# Fitting a minibinder to a phosphotransferase IIA component

How can a small helical protein cover a surface where greasy side chains sit among charges, histidines and exposed loop backbone? Burying the nonpolar parts pays, but polar groups that lose their water need new partners. This site belongs to a putative galactitol-specific phosphotransferase system enzyme IIA component from Micrococcales.

Target sequence, possibly a single domain: MITLVPDLIYRRARFADRNELFHRVAEDLLAGGYVKESWADALSAREAAYPTGLPVPGGVAIPHTDASHVLKDALVVVTLDKPIEFGEMGAAAGSTLSVETVFVLVVADPSGHVKFLSKTIRAIQDRAFIENLASAETAEDIQAAVTAKLAA

Starting binder, 91 residues: MKEKAYKLLLELIELIRENGFEDPKSREEIRKGLQKIIDSFSEDESDEDIDAIFDEFIEFVENSDGNPEQKEFLIMLIFWAKIKIKRRQAQ

Predicted structure:
Amino acid sequence: MITLVPDLIYRRARFADRNELFHRVAEDLLAGGYVKESWADALSAREAAYPTGLPVPGGVAIPHTDASHVLKDALVVVTLDKPIEFGEMGAAAGSTLSVETVFVLVVADPSGHVKFLSKTIRAIQDRAFIENLASAETAEDIQAAVTAKLAA
Amino acid sequence: MKEKAYKLLLELIELIRENGFEDPKSREEIRKGLQKIIDSFSEDESDEDIDAIFDEFIEFVENSDGNPEQKEFLIMLIFWAKIKIKRRQAQ
């Protein structure tokens, strides 16, 4: 149940903007039984109010909702063929950055949410890890790299 | 250790506890508090020392009792602040 699955890995994907990305991910998560119908709107509203773009090399975002919209745990990994603009976490309103990698965090347990977030943010600060994801040849390679990194 | 940075973190925690983070005015005050933490680090701090200090901050927040949503918000901001400090020193 905690295992990363290739069906939630979007390798070298292209989206016009973050809203298109969120829509596509929400369709797949809903179909897979990971989230409630309320999740998509909650994700978009939360990202607008509390941007998750991090100014690490390559740009990474970690969009997520609170647990009330989630049915079972998932991690969605998106590597982008063309960067998408996200708001920058912590910065003044309207500040943005280009993002090449997106980790959508889907956590059902409110008490486990904080530690999973911390673990994920620690991992994305590893430049070699992010570069390996960007250059991966298959979704299965991304799955293996993320699984190994988050197990460490 | 950085007593000034730790004191500023405790002030930021209290600000979030008292006012929350959903109101735009509260978010601006939180941003200002966060900037004070960033400014408390000199340009010659090593990456290793910065990592150690921020690991202590994160563990403190992770292990504290309190509102999980507020803890999550604060942890994200703490990581962001660390990244900003390191980028400043790399440039």
């Amino acid at each position: 149940m905690i295992t990363l699955v290739p069906d939630l890995i979007y390798r070298r994907a292209r989206f016009a903007d973050r809203n298109e990305l969120f829509h596509r991910v929400a369709e797949d998560l809903l179909a897979g039984g990971y989230v409630k119908e309320s999740w998509a709107d909650a994700l978009s509203a939360r990202e607008a109010a509390y941007p998750t773009g991090l100014p690490v090399p390559g740009g990474v975002a970690i969009p997520h909702t609170d647990a009330s919209h989630v049915l079972k745990d998932a991690l969605v990994v998106v590597t982008l063929d063309k960067p998408i603009e996200f708001g920058e976490m912590g910065a003044a309103a309207g500040s943005t950055l280009s993002v090449e990698t997106v980790f959508v965090l889907v956590v059902a347990d409110p008490s486990g949410h904080v530690k999973f977030l911390s673990k994920t943010i620690r991992a994305i600060q590893d430049r070699a890890f992010i570069e390996n994801l960007a250059s991966a040849e298959t979704a299965e390679d991304i799955q293996a790299a993320v699984t190994a990194k988050l197990a460490a | 250790m950085k007593e000034k940075a730790y004191k500023l973190l405790l002030e930021l925690i209290e600000l979030i506890r008292e006012n929350g983070f959903e109101d735009p005015k509260s978010r601006e005050e939180i941003r200002k508090g966060l900037q004070k933490i960033i400014d408390s680090f000199s340009e010659d701090e090593s990456d290793e020392d910065i990592d150690a200090i921020f690991d202590e901050f994160i563990e403190f927040v992770e292990n504290s009792d309190g509102n999980p949503e507020q803890k999550e918000f604060l942890i994200m901001l703490i990581f962001w602040a660390k990244i900003k400090i390191k980028r400043r020193q790399a440039q």

Nothing was tested at the bench, so all structures and effects on binding are computed predictions.

The binder meets the target mainly through helix 4, where M76, F79, W80 and I83 supply packing and E69, E72 and K84 form salt bridges. Mutations always refer to the binder, and each mutant is built from and compared with the best design so far.

## L34Y

Is the L34Y mutant a better binder than the starting design? No, it is predicted to be poorer. In helix 2, L34 only grazes target G90, whereas tyrosine packs against it and hydrogen-bonds to the backbone of target G90 and A91. These added contacts do not explain the decline.

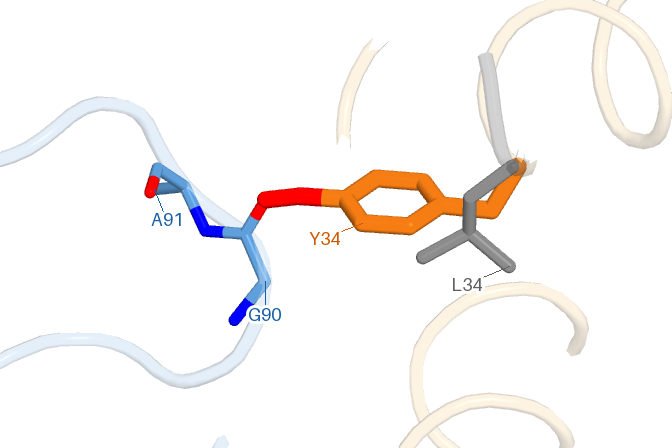
L34Y beside target G90 and A91, with the old side chain gray, the new one orange and target residues blue. The close-ups each come from a single predicted structure, whose polar contacts are dashed; the text counts only contacts that most of the models share.

## S42P

Does S42P send binding up, down or nowhere? The prediction is flat. Neither serine nor proline at this loop position keeps contact with the target, which may explain the indifference. The starting design stays.

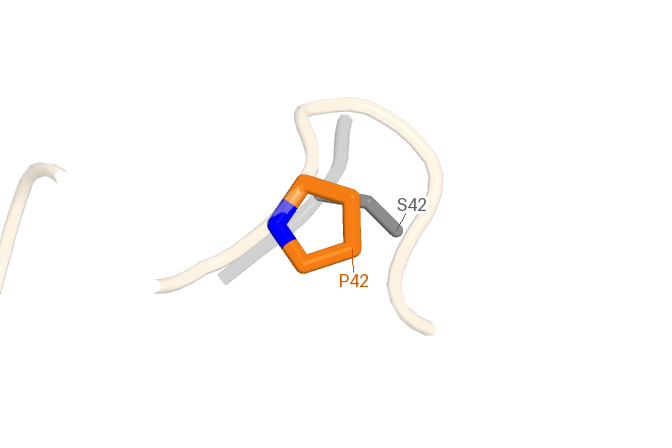
S42P, with no target residue close enough to draw.

## K71R/E72R/K82E

Would K71R/E72R/K82E make binding worse or better? Neither, the model says. In helix 4, E72R gives up a salt bridge to target R46 and hydrogen bonds to target H64 and H113. K82E trades a hydrogen bond to target Q125 for a salt bridge to target R122, while position 71 remains peripheral. Gains may offset losses, and none of the mutations is kept.

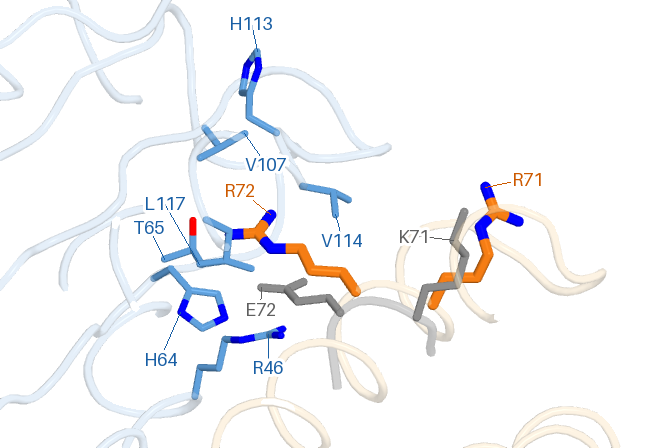
E72R and K71R with target R46, H64, H113 and V114.

## L77I

Does L77I improve on the best design so far? No, weaker binding is predicted. L77 in helix 4 brushes target M89 and G90; isoleucine brushes only M89. Binder F73 also loses target Y50, and binder F79 loses its packing on target S118 and R122. Branching near the backbone may shift the helix in this setting.

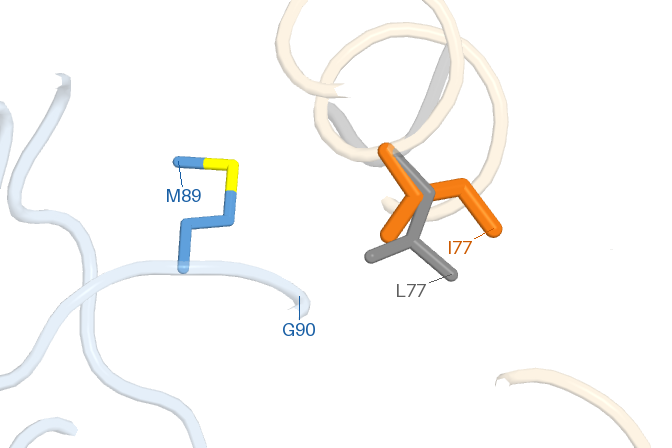
L77I beside target M89 and G90.

## E69W/W80K/I83F

Which way does E69W/W80K/I83F move binding? Down, by prediction. E69W replaces the salt bridge to target R46 with packing. K80 pairs with target E88, but loses the tryptophan's contacts with target L54, P55 and A91, and binder K84 loses its own bridge to E88. F83 shifts toward target P57. Losing the ring at 80 is a plausible cost, though the effects cannot be separated.

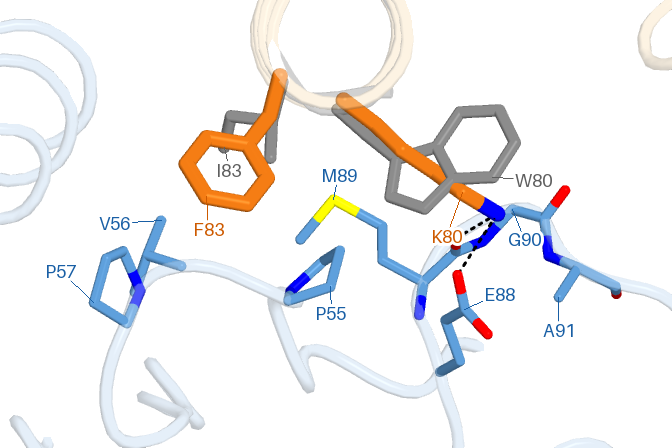
W80K and I83F with target P55, V56, E88 and M89.

## E62L/M76F/R87M

Would E62L/M76F/R87M help or hurt? It is expected to hurt. In helix 3, E62L exchanges a hydrogen bond to target S118 for packing on target V114. F76 keeps the methionine's partners and adds target I62 and I121, while M87 still rests on target P55. Binder E72 loses its bridge to target R46. The extra nonpolar contact may not repay the lost polar pairings.

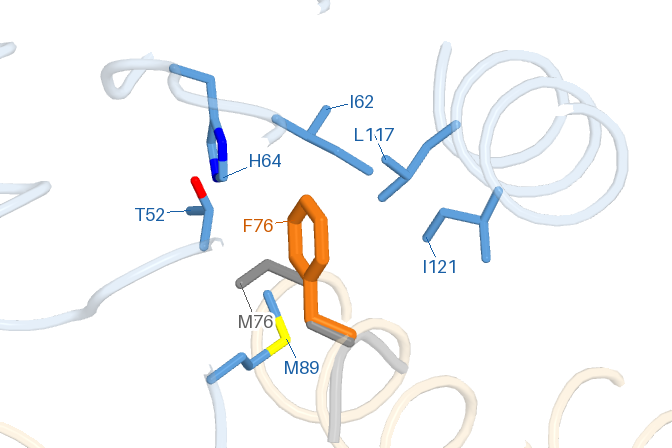
M76F among target I62, H64, M89, L117 and I121.

## F21I/I83F/R87Y

Is F21I/I83F/R87Y a better binder? No, the model puts it on par, and it is not kept. I21, in a loop, still packs on target Y50 and adds a backbone hydrogen bond. F83 retains the isoleucine's partners and reaches target I121, while Y87 moves from target P55 to V56 and P57. This end of helix 4 apparently has room for rings.

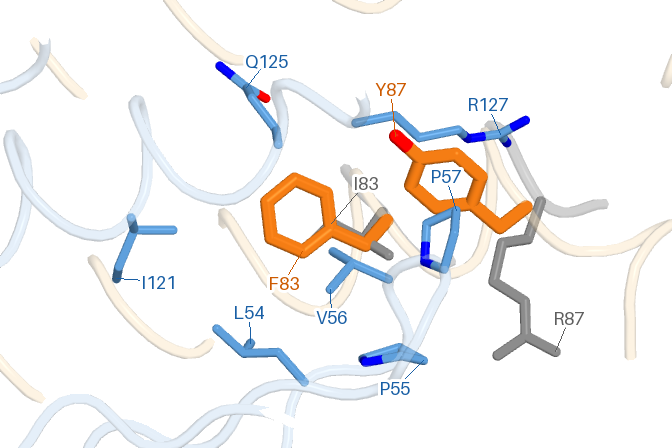
I83F and R87Y with target P55, V56, P57 and I121.

## E62I/F79M/K84Q

Up, down or flat for E62I/F79M/K84Q? Predicted binding goes down. I62 packs on target K115 instead of hydrogen-bonding to target S118. F79 spans target S118, I121 and R122, but methionine holds only I121. Neutral Q84 cannot form the salt bridge to target E88. Any of these losses could contribute.

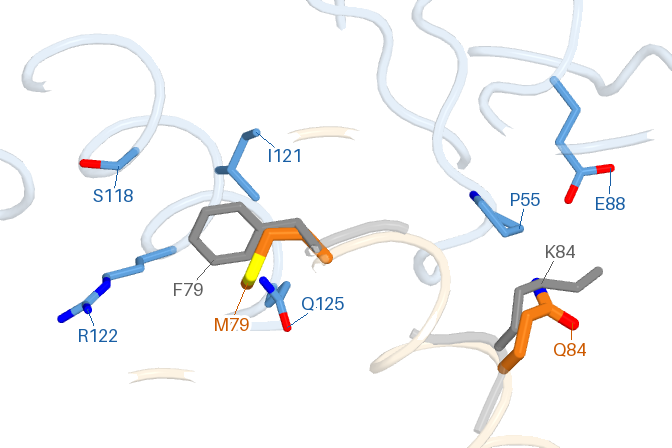
F79M and K84Q with target E88, S118, I121 and R122.

## F21S/I83V/R87S

Would F21S/I83V/R87S make binding worse or better? Worse, according to the model. S21 stays against target Y50, but V83 no longer reaches target L54 and Q125, and S87 leaves target P55. Binder F79 also slips off target S118 and R122. Shortening 83 and 87 together probably leaves this end of the site underpacked.

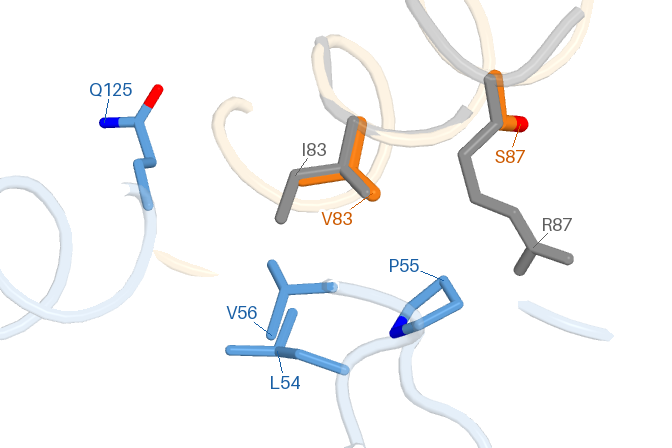
I83V and R87S with target L54, P55, V56 and Q125.

## E72N/F79Y/R87E

Does E72N/F79Y/R87E beat the best design so far? No, they are predicted to be level, so the starting design remains. N72 loses target R46 and H64 but keeps its hydrogen bond to target H113. Y79 preserves the ring's packing and adds a hydrogen bond to target R122, while E87 hardly reaches target P55. Keeping a large ring at 79 may help this combination hold steady.

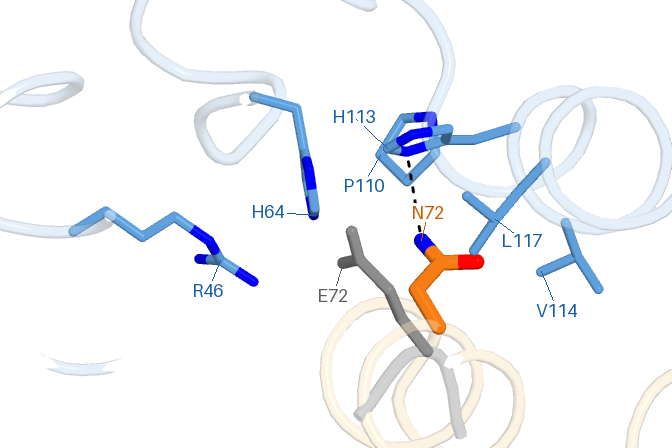
E72N with target R46, H64, H113, V114 and L117.

## R31H

Which way does R31H move binding? The computed effect is flat. In helix 2, R31 packs on target A92; histidine adds target A91 and a hydrogen bond to the backbone of target G90. As with L34Y, new bonds from helix 2 to this loop bring no predicted gain, and arginine stays.

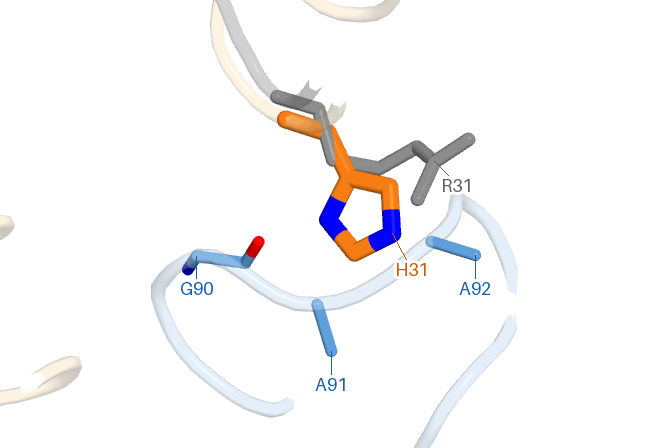
R31H beside target G90, A91 and A92.

## I75V

Would I75V weaken binding or strengthen it? The model says it strengthens it, and this becomes the best design so far. I75 in helix 4 only skims target V114 and S118, whereas valine packs on V114. The smaller side chain may let the helices fit together more comfortably. The gain comes even though binder K82 loses its hydrogen bond to target Q125 and sits near the like-charged target R122.

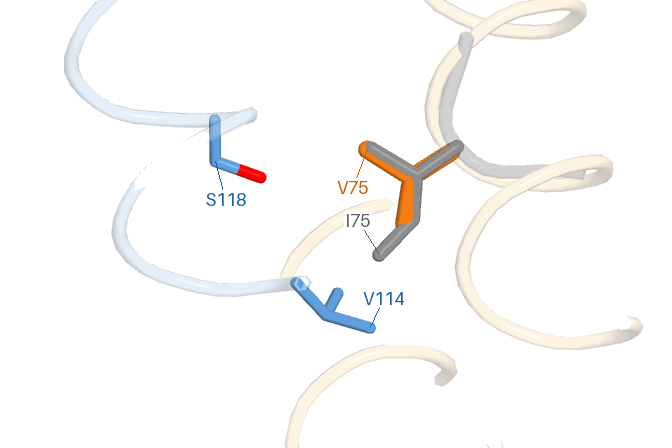
I75V beside target V114 and S118.

## I58V/E72A/M76E

Is I58V/E72A/M76E better than the I75V design? No, they are on par in the prediction, and these mutations are dropped. Position 58 in helix 3 stays marginal. A72 gives up the glutamate's polar contacts, but E76 hydrogen-bonds to target H64 while still packing on target M89 and L117. The new glutamate may take over part of the old one's job.

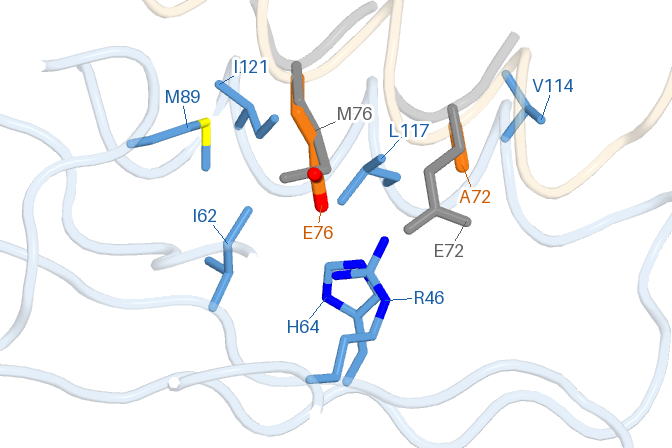
M76E and E72A with target R46, H64, M89 and L117.

## K71Q/L77I/W80Y

Up, down or flat for K71Q/L77I/W80Y? Flat is the prediction, so I75V alone carries forward. Q71 and I77 scarcely meet the target. Y80 keeps the tryptophan's hydrogen bonds to target E88 and the backbone of target M89, trading packing on target A91 for P55. Since L77I hurt on its own earlier, tyrosine or another difference may be compensating.

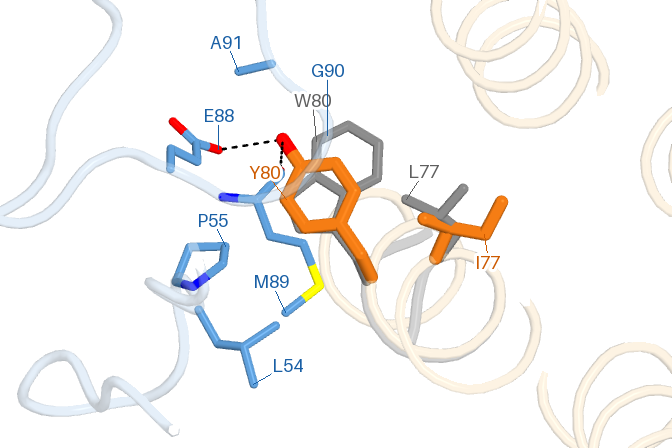
W80Y and L77I with target L54, P55, E88, M89 and G90.

## L77Y/I78M/W80Y

Would L77Y/I78M/W80Y make binding worse or better? Better, by prediction, and all three mutations join I75V in the best design so far. Y77 packs on target M89 and G90, which leucine merely brushes. M78, like the isoleucine before it, has no lasting target contact, and Y80 behaves as in the previous mutant. Fuller coverage of the loop by Y77 is an attractive explanation, but no mutant isolates it.

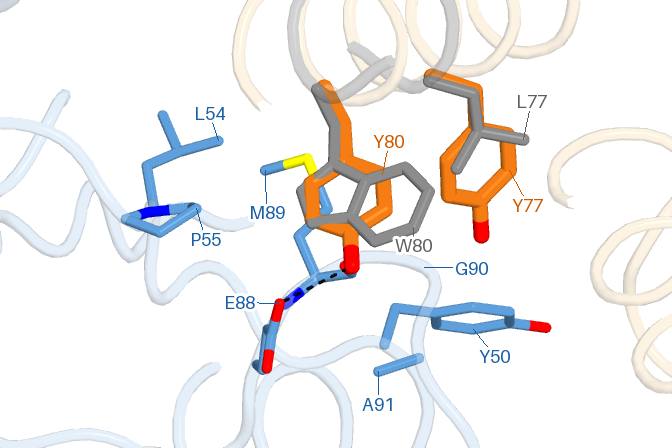
W80Y and L77Y with target L54, P55, E88, M89 and G90.

## E69P/F79H/K82M

Is E69P/F79H/K82M a better binder? No, it is predicted to be far poorer. P69 loses the salt bridge to target R46, and proline can disturb a helix. The smaller, more polar H79 keeps target I121 and R122 but loses S118. M82 removes the positive charge beside R122, yet binder F21 comes away from target Y50. Weakening several parts of the interface together may explain the large drop.

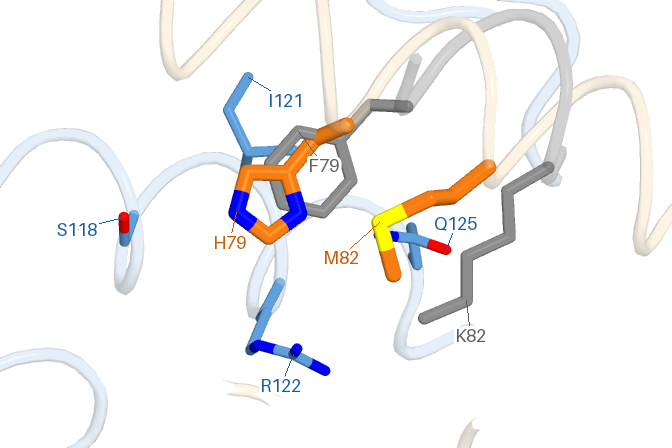
F79H and K82M with target S118, I121, R122 and Q125.

## What this target wants

The best design overall is I75V/L77Y/I78M/W80Y. It is predicted to bind far better than the starting design, with a confidently modelled interface.

Final sequence: MKEKAYKLLLELIELIRENGFEDPKSREEIRKGLQKIIDSFSEDESDEDIDAIFDEFIEFVENSDGNPEQKEFLVMYMFYAKIKIKRRQAQ

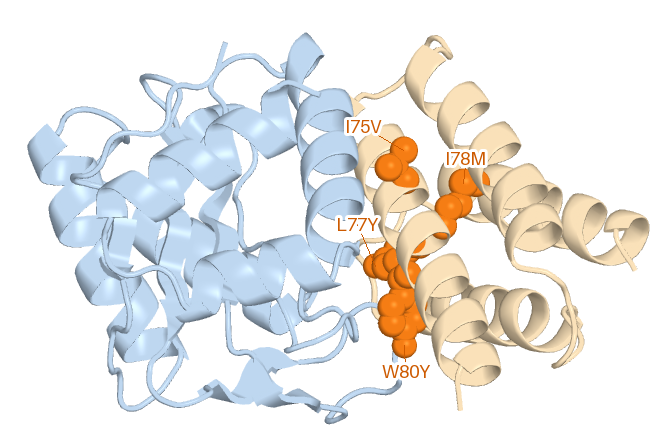
The final complex, with the target pale blue, the binder pale orange and side chains that differ from the start as orange spheres.

The predictions favor an interface carried by binder helix 4. Valine suits position 75 against target V114, the only gain traced to a single mutation. Position 79 favors phenylalanine or tyrosine across target S118, I121 and R122. Position 80 favors a ring that can hydrogen-bond to target E88 and the M89 backbone, with tyrosine at 77 beside it in the best design. Isoleucine or phenylalanine at 83 covers target P55 and V56, and a flexible side chain at 76 fits among target H64, M89 and L117.

Around this core, the predictions favor keeping binder E62, E69 and K84 facing target S118, R46 and E88, respectively, although they are only ever replaced alongside other mutations. Binder position 72 appears more forgiving. They argue against tyrosine at 34, isoleucine at 77 on its own, and combinations that remove the large ring at 79 or 80 or shorten both 83 and 87.